# Substitutions in a minibinder against the enamine deaminase RidA

The target was RidA, an enamine deaminase of the YjgF/YER057c/UK114 family from Streptosporangiaceae: MTMKISRFNPDQLHETPGYHHVTVVTPGRMAFLAGQCPLDRTGALVGPDDLDAQIDQVAANALTALTAIGAQPKHVVRSVIYVVSQNREELAHAWRRLNDSVIGPAFTTASTLLGVAQLGFSGQLVEVDLTAALPD

The starting design was a 70-residue minibinder: GLKKFAVLTVLDGGAAKIYKDDFSLSDFDPDTSPDERSDEDDDWTYLMAVYYFKKDGKTYQLIIVAYVKN

This is the structural model for those sequences.
Amino acid sequence: MTMKISRFNPDQLHETPGYHHVTVVTPGRMAFLAGQCPLDRTGALVGPDDLDAQIDQVAANALTALTAIGAQPKHVVRSVIYVVSQNREELAHAWRRLNDSVIGPAFTTASTLLGVAQLGFSGQLVEVDLTAALPD
Amino acid sequence: GLKKFAVLTVLDGGAAKIYKDDFSLSDFDPDTSPDERSDEDDDWTYLMAVYYFKKDGKTYQLIIVAYVKN
């Protein structure tokens, strides 16, 4: 049995850079992932002062979490991206890098992108929070 | 177009190693069979193979990914 996920943009809303305004999910099993951080398996920060390295590690960690529950990035139905930055161009860069990453399909869903003052781990520049609708 | 990745994680620690486009399975030489997960819908084709293997006393996870927007 295939889970039904519908994504659409009402004609009355602005064009988006890849995400959908609305995602609707047929009832089924849902997985709520903790925000994925740029830490390795031991909890050490990967890529100090290196946003691109941190984005890549977060994408890898998110993929690992999705893999553990039998999901793929395309099963993501909600995504939130946090970037420690006051620079809008840096936020746009993070969006593009995530869309081009191993979890790129996760960002066609209902998505939010935020610049924030800080995140929870020392030196952390990026965090990605995903919710998935599980297949079957 | 088509995007291809290999994501290699050592379960003892360290940064994930991410390879894009220019790699082959023989570069990693996993001695186990993969757990294959592939799916296609109107928007995406997403191909995935997950290997768990040991080499030189370390345990690895290797995820091979290819995807394209339909």

The binder laid its strands across a largely nonpolar patch formed by the target's helical A60, L63, T67, P73 and P105 and loop residue V102. Charged and polar target residues lined the rim, including D40, R41, D56, Q57, Q72, K74 and D100.

Computation, not experiment, underlies every structure and every effect on binding described here. Each mutant was made from, and compared with, the working design, meaning the best design up to that point.

## Mutant 1

R37→T + D41→N + M48→K was predicted to weaken binding. On binder strand 3, R37 had hydrogen-bonded to the target's T67 and Q72, and D41 had paired with target K74. On strand 4, M48 had rested against target L63 and T67. The mutant could not be placed reliably, so the cost of a lost salt bridge or a buried lysine remained conjecture.

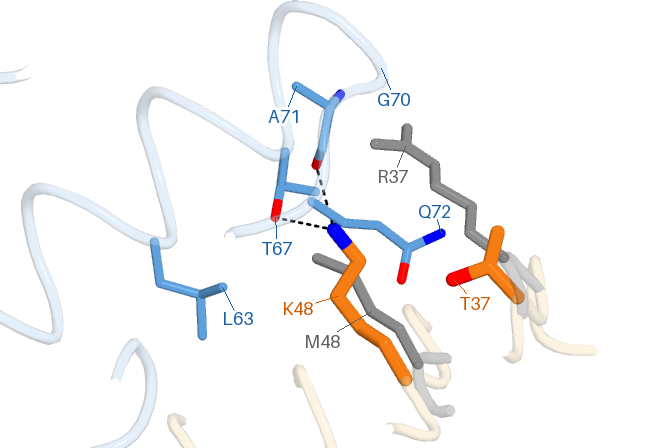
M48→K and R37→T near target L63, T67 and Q72, with old side chains gray, new ones orange and target residues blue. Throughout, dashed lines are the polar contacts of just the one model drawn; a bond that most other predictions lack is treated as absent in the text.

## Mutant 2

The binder next received G13→E + A15→D + R37→V, and predicted binding declined. Loop residue A15 had packed against target V46, whereas aspartate sat near target D40, suggesting repulsion. The loop lost its backbone hydrogen bonds to target D40 and Q57, E13 found no lasting partner, and V37 only grazed target Q72.

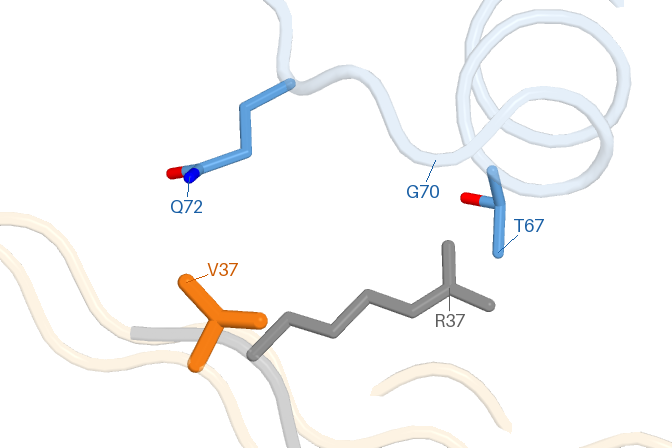
R37→V beside target T67, G70 and Q72.

## Mutant 3

Swapping in K3→Y + R37→K left predicted binding about the same, and the starting design was retained. On strand 1, tyrosine replaced the salt bridge to target D100 with a hydrogen bond and packing. K37 gave up the arginine's hydrogen bonds and merely brushed target Q72. Either those bonds mattered little or the substitutions offset each other.

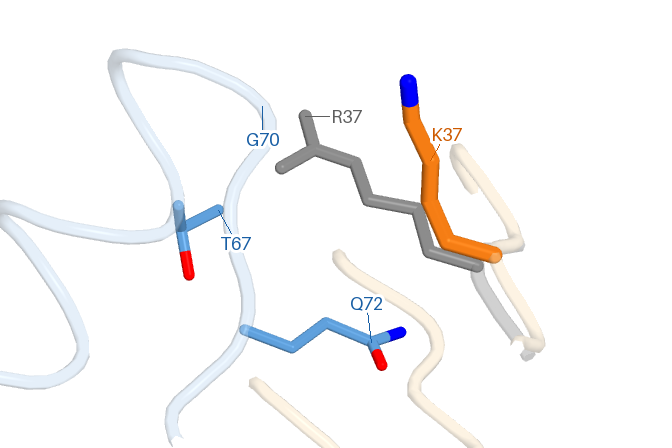
R37→K beside target T67, G70 and Q72.

## Mutant 4

Our calculations indicated that V7→T + S38→N + Y46→K disfavored complex formation. On strand 4, Y46 had lain against target Q72, P73 and P105 and hydrogen-bonded to the backbone of V102. Lysine kept none of this, making the missing ring a plausible cause. However, T7, while preserving valine's contacts, brought a hydroxyl to the target's nonpolar A60 and V102. N38 lost only a glancing contact with target Q72.

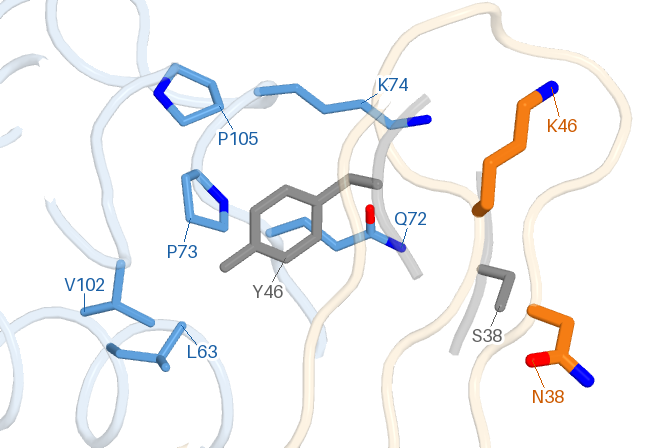
Y46→K and S38→N with target Q72, P73, V102 and P105.

## Mutant 5

F5→P + A16→T + V65→L appeared highly detrimental to modelled binding. F5 on strand 1 and V65 on strand 5 had both packed against target V102, while the A16 backbone had bonded to target Q57. No dependable complex emerged. Proline lacks both the aromatic ring and the amide hydrogen used in strand pairing, so it was a reasonable suspect.

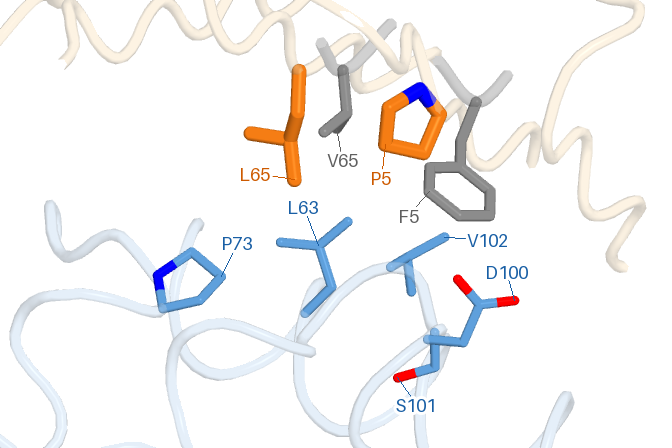
V65→L and F5→P with target L63, S101 and V102.

## Mutant 6

A16→V + Y52→K left computed binding essentially unchanged and was not kept. The loop traded contacts: its hydrogen bonds to target Q57 and D40 disappeared, while the backbone of binder L11 gained one to target R41. Binder I18 also picked up target A60, so gains may have balanced losses. Position 52 on strand 4 had no stable target contact in either form.

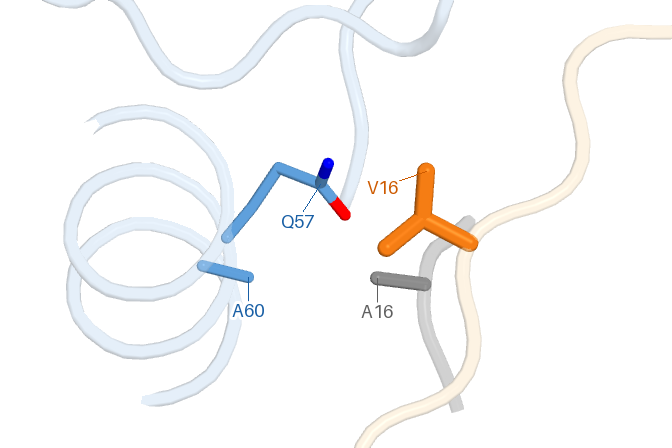
A16→V beside target Q57 and A60.

## Mutant 7

With the change K3→N + G14→H + E40→Y, predicted binding fell sharply. Binder K3 had paired with target D100, the G14 backbone had bonded to target D40, and E40 had skimmed target K74. Glycine may allow a loop shape that histidine resists, but the mutant's placement was too uncertain to show this.

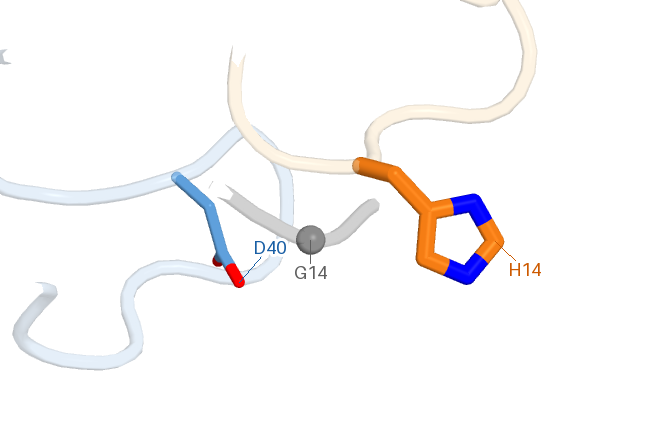
G14→H beside target D40.

## Mutant 8

Swapping in F5→Y + L11→I + D41→L gave a much weaker predicted binder. F5 had rested on target S101 and V102, loop residue L11 had brushed target R41, and binder D41 had paired with target K74. Burying a hydroxyl or removing that charge could each be costly, though no trustworthy structure was available to distinguish them.

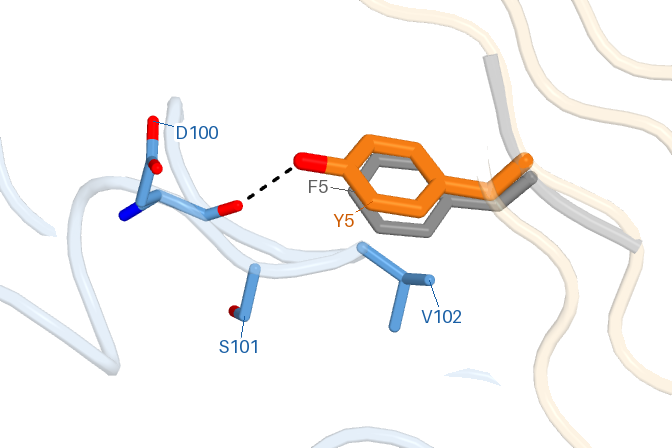
F5→Y with target D100, S101 and V102.

## Mutant 9

Our calculations indicated that V10→P + M48→S + Y67→F favored complex formation, and this became the working design. On strand 5, F67 stayed against target P105 but lost the tyrosine's hydrogen bond to S101 and packing on V102. S48 withdrew from target L63 and T67, and P10 on strand 1 just reached target R41.

Binder V7 gained contact with target L63, while K3 lost its salt bridge and R37 and Y46 lost hydrogen bonds to the target backbone. Smaller side chains may have let the sheet settle better, but the contacts alone did not explain the gain.

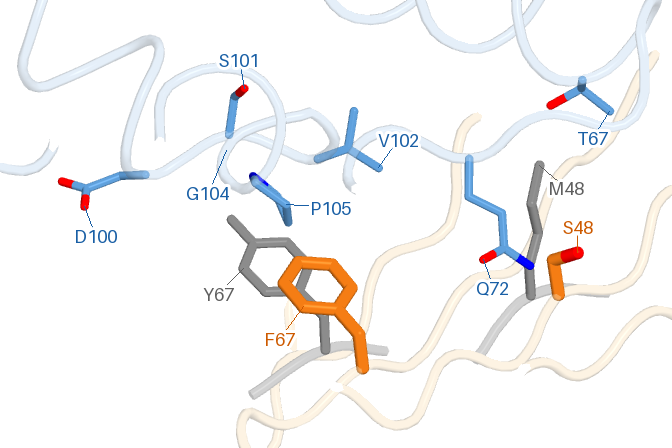
Y67→F and M48→S with target T67, S101, V102 and P105.

## Mutant 10

V50→T + V68→K appeared beneficial to modelled binding and was carried forward. On strand 4, V50 had by now only a marginal contact with target T67, whereas threonine packed against it. A similarly sized but more polar side chain may suit that partly polar neighbor. Position 68 on strand 5 made no lasting target contact before or after, although an indirect contribution remained possible.

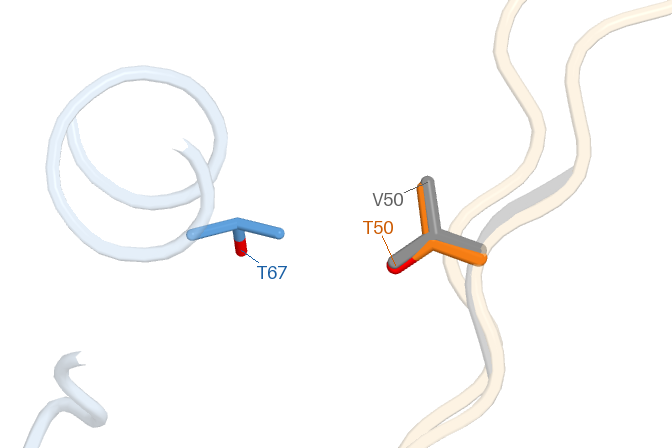
V50→T beside target T67.

## Mutant 11

A15→V + R37→K + Y46→L was predicted to weaken binding greatly. Binder Y46 now spanned target Q72, P73 and K74, of which leucine reached only Q72. V15 preserved the packing on target V46, and K37 stayed peripheral. Since R37→K had been tolerated in mutant 3, losing the broad aromatic face seemed the likeliest cause.

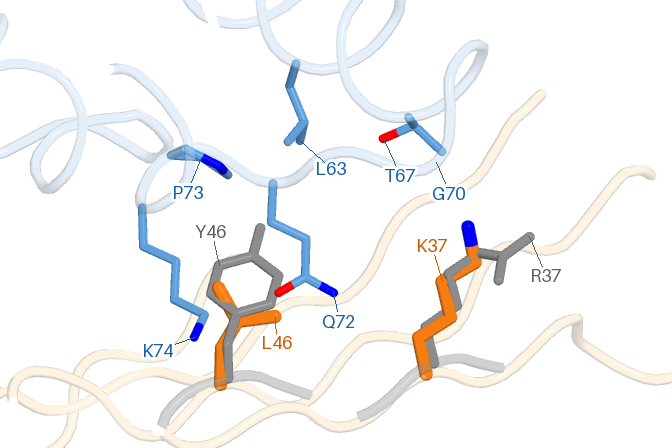
Y46→L and R37→K with target G70, Q72, P73 and K74.

## Mutant 12

The next change was K20→R + R37→S + Y46→N, and the computed outcome was a decline. R20 on strand 2 gained a hydrogen bond to the backbone of target D100, and both S37 and N46 bonded to target Q72. Yet position 46 lost target P73, and binder T50 lost target T67. The added polar contacts apparently did not repay the lost packing.

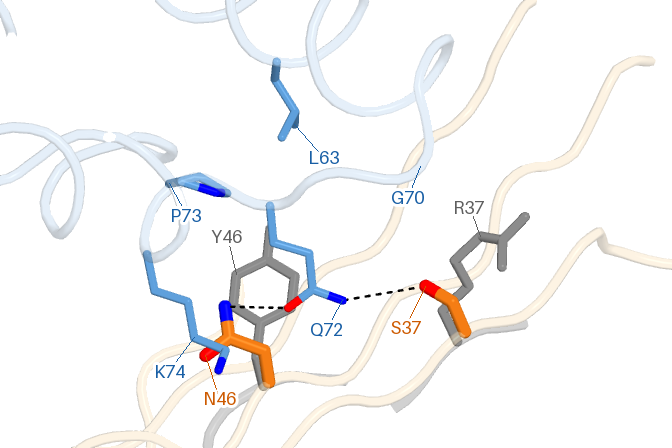
Y46→N and R37→S with target G70, Q72, P73 and K74.

## Mutant 13

Swapping in F5→L + L11→Q produced a weaker predicted binder. L5 still met target S101 and V102, and Q11 still grazed target R41. Elsewhere, binder V7 lost target L63 and binder I63 lost target T67, although K3 recovered its salt bridge. The phenylalanine ring may help seat the surrounding sheet on the central patch.

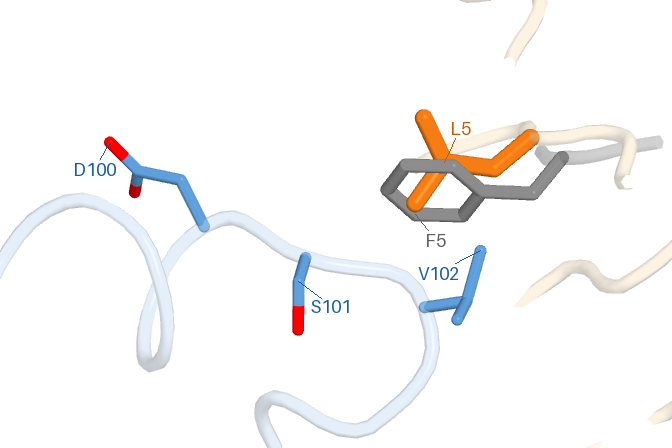
F5→L with target D100, S101 and V102.

## Mutant 14

Our calculations indicated that A16→Q + Y46→Q strongly disfavored complex formation. The A16 backbone had bonded to target Q57, and Y46 had covered target Q72, P73 and K74. The new contacts could not be modelled with confidence. The decline matched the other mutants lacking Y46, though Q16 may have contributed.

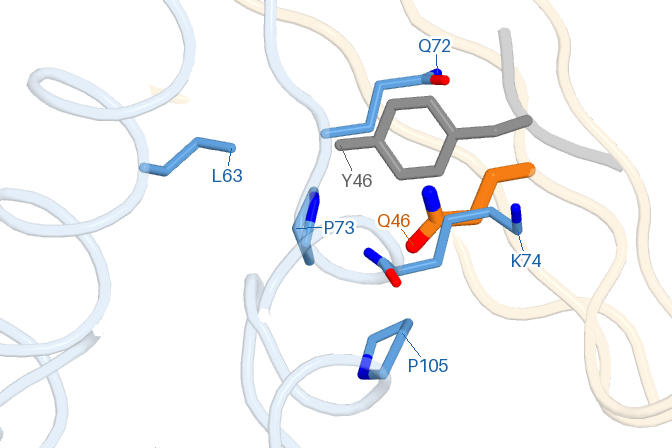
Y46→Q with target Q72, P73 and K74.

## Mutant 15

L11→E + I18→E + D42→W appeared severely detrimental to predicted binding. On strand 2, I18 had packed against target D56, so glutamate brought like charges together. That repulsion may have outweighed its new hydrogen bond to the backbone of target V102 and the salt bridge from E11 to target R41. Loop residue W42 found no steady partner, while binder Y46 lost target K74 and T50 lost target T67.

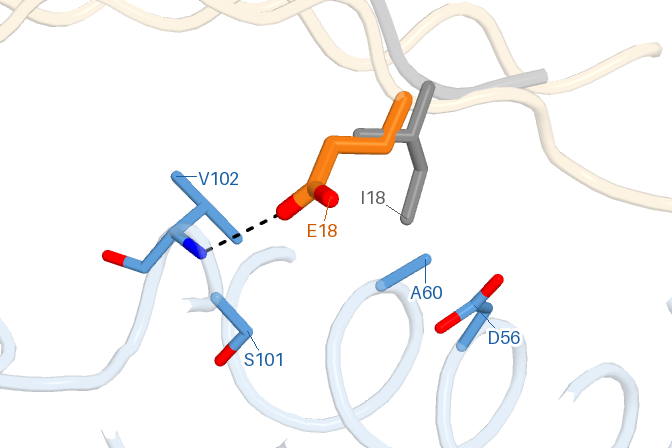
I18→E with target D56, A60 and V102.

## Mutant 16

V7→I + L11→M + T50→I weakened computed binding substantially. V7 on strand 1 had fitted among target A60, L63 and V102, but isoleucine lost L63. I50 still packed against target T67, and M11 remained at the fringe by target R41. Extra bulk at 7 or 50 may have spoiled a close fit, although the contacts changed little for so large a drop.

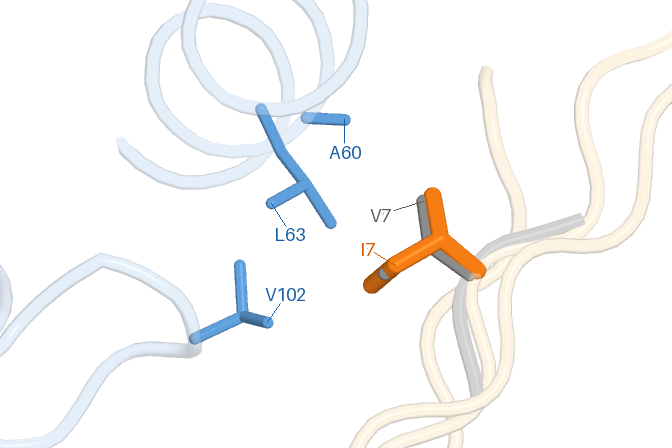
V7→I among target A60, L63 and V102.

## Mutant 17

The binder then received A16→E + I63→T + F67→R, and predicted binding dropped steeply. On strand 5, I63 had packed against target L63 and T67, and F67 against target P105, while A16 had bonded to target Q57. No reliable binding mode emerged. Polar or charged replacements on that strand would plausibly suit the nonpolar surface poorly.

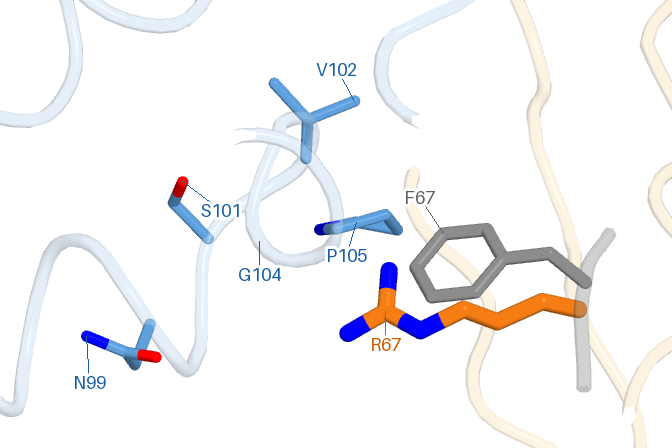
F67→R with target S101, V102 and P105.

## Mutant 18

Swapping in K20→Y + D41→W + Q61→H left a binder expected to bind more weakly. W41 exchanged the salt bridge for packing against target I5, K74 and H75, and Y20 reached target V102. On strand 5, H61 lost the glutamine's hydrogen bond to target T64. The new packing may not have compensated for these polar losses, particularly as binder W44 also left target P105.

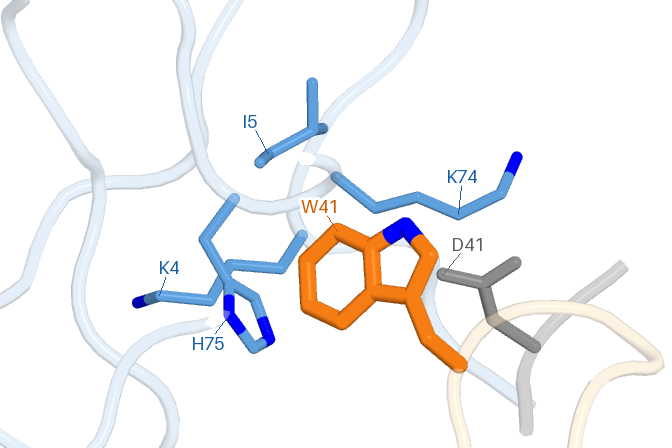
D41→W with target I5, K74 and H75.

## Mutant 19

Our calculations indicated that I18→T + F53→Y + Q61→E favored complex formation, and it became the working design. T18 gave up the packing against target D56, E61 kept both the hydrogen bond and the packing with target T64, and position 53 on strand 4 still had no stable target contact. Removing a hydrophobic group from beside an aspartate may have helped, but the contacts offered no clear explanation.

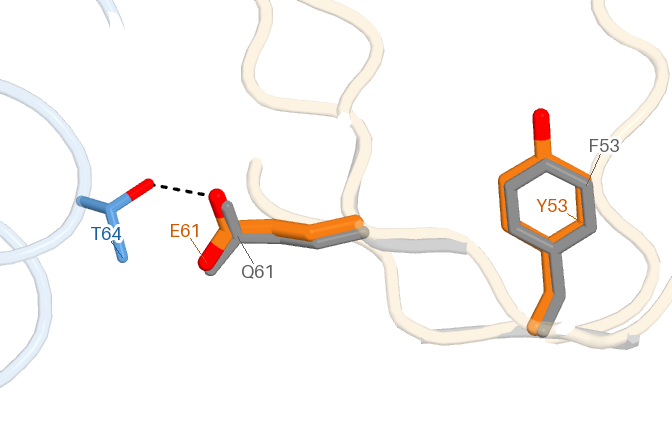
Q61→E and F53→Y, shown with target T64.

## What this target wants from a binder

The best design combined V10→P + M48→S + Y67→F, V50→T + V68→K, and I18→T + F53→Y + Q61→E. It had a confidently modelled interface and was predicted to bind far better than the starting design.

Its sequence was: GLKKFAVLTPLDGGAAKTYKDDFSLSDFDPDTSPDERSDEDDDWTYLSATYYYKKDGKTYELIIVAFKKN

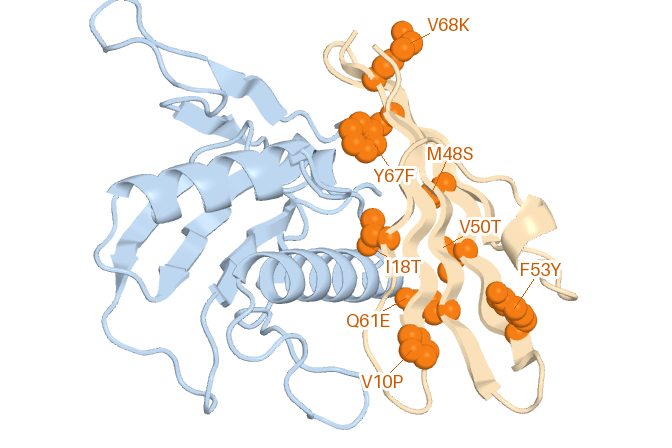
The whole final complex, with the target pale blue, the binder pale orange and side chains that differ from the start as orange spheres.

Because substitutions always came in groups, the preferences at single positions are inferences. At the center, the predictions favored closely fitted nonpolar side chains: binder F5 on target S101 and V102, V7 among target A60, L63 and V102, I63 on target L63 and T67, and F67 on target P105. Beside them, binder W44 and Y46 spread aromatic faces over target Q72, P73, K74 and P105. Every mutant that replaced F5, V7 or Y46 was predicted to bind less well, whereas small polar residues at 48 and 50 accompanied gains.

At the rim, the favored designs kept binder D39 and D41 against target K74, a glutamine or glutamate at 61 hydrogen-bonded to target T64, and small loop residues at 14 to 16 against target D40, V46 and Q57.

The predictions argued against acidic side chains near target D40 or D56, positive charges on the nonpolar patch, and extra bulk at binder positions 7 and 50. Above all, they favored preserving the central fit and aromatic packing over adding hydrogen bonds or salt bridges at their expense.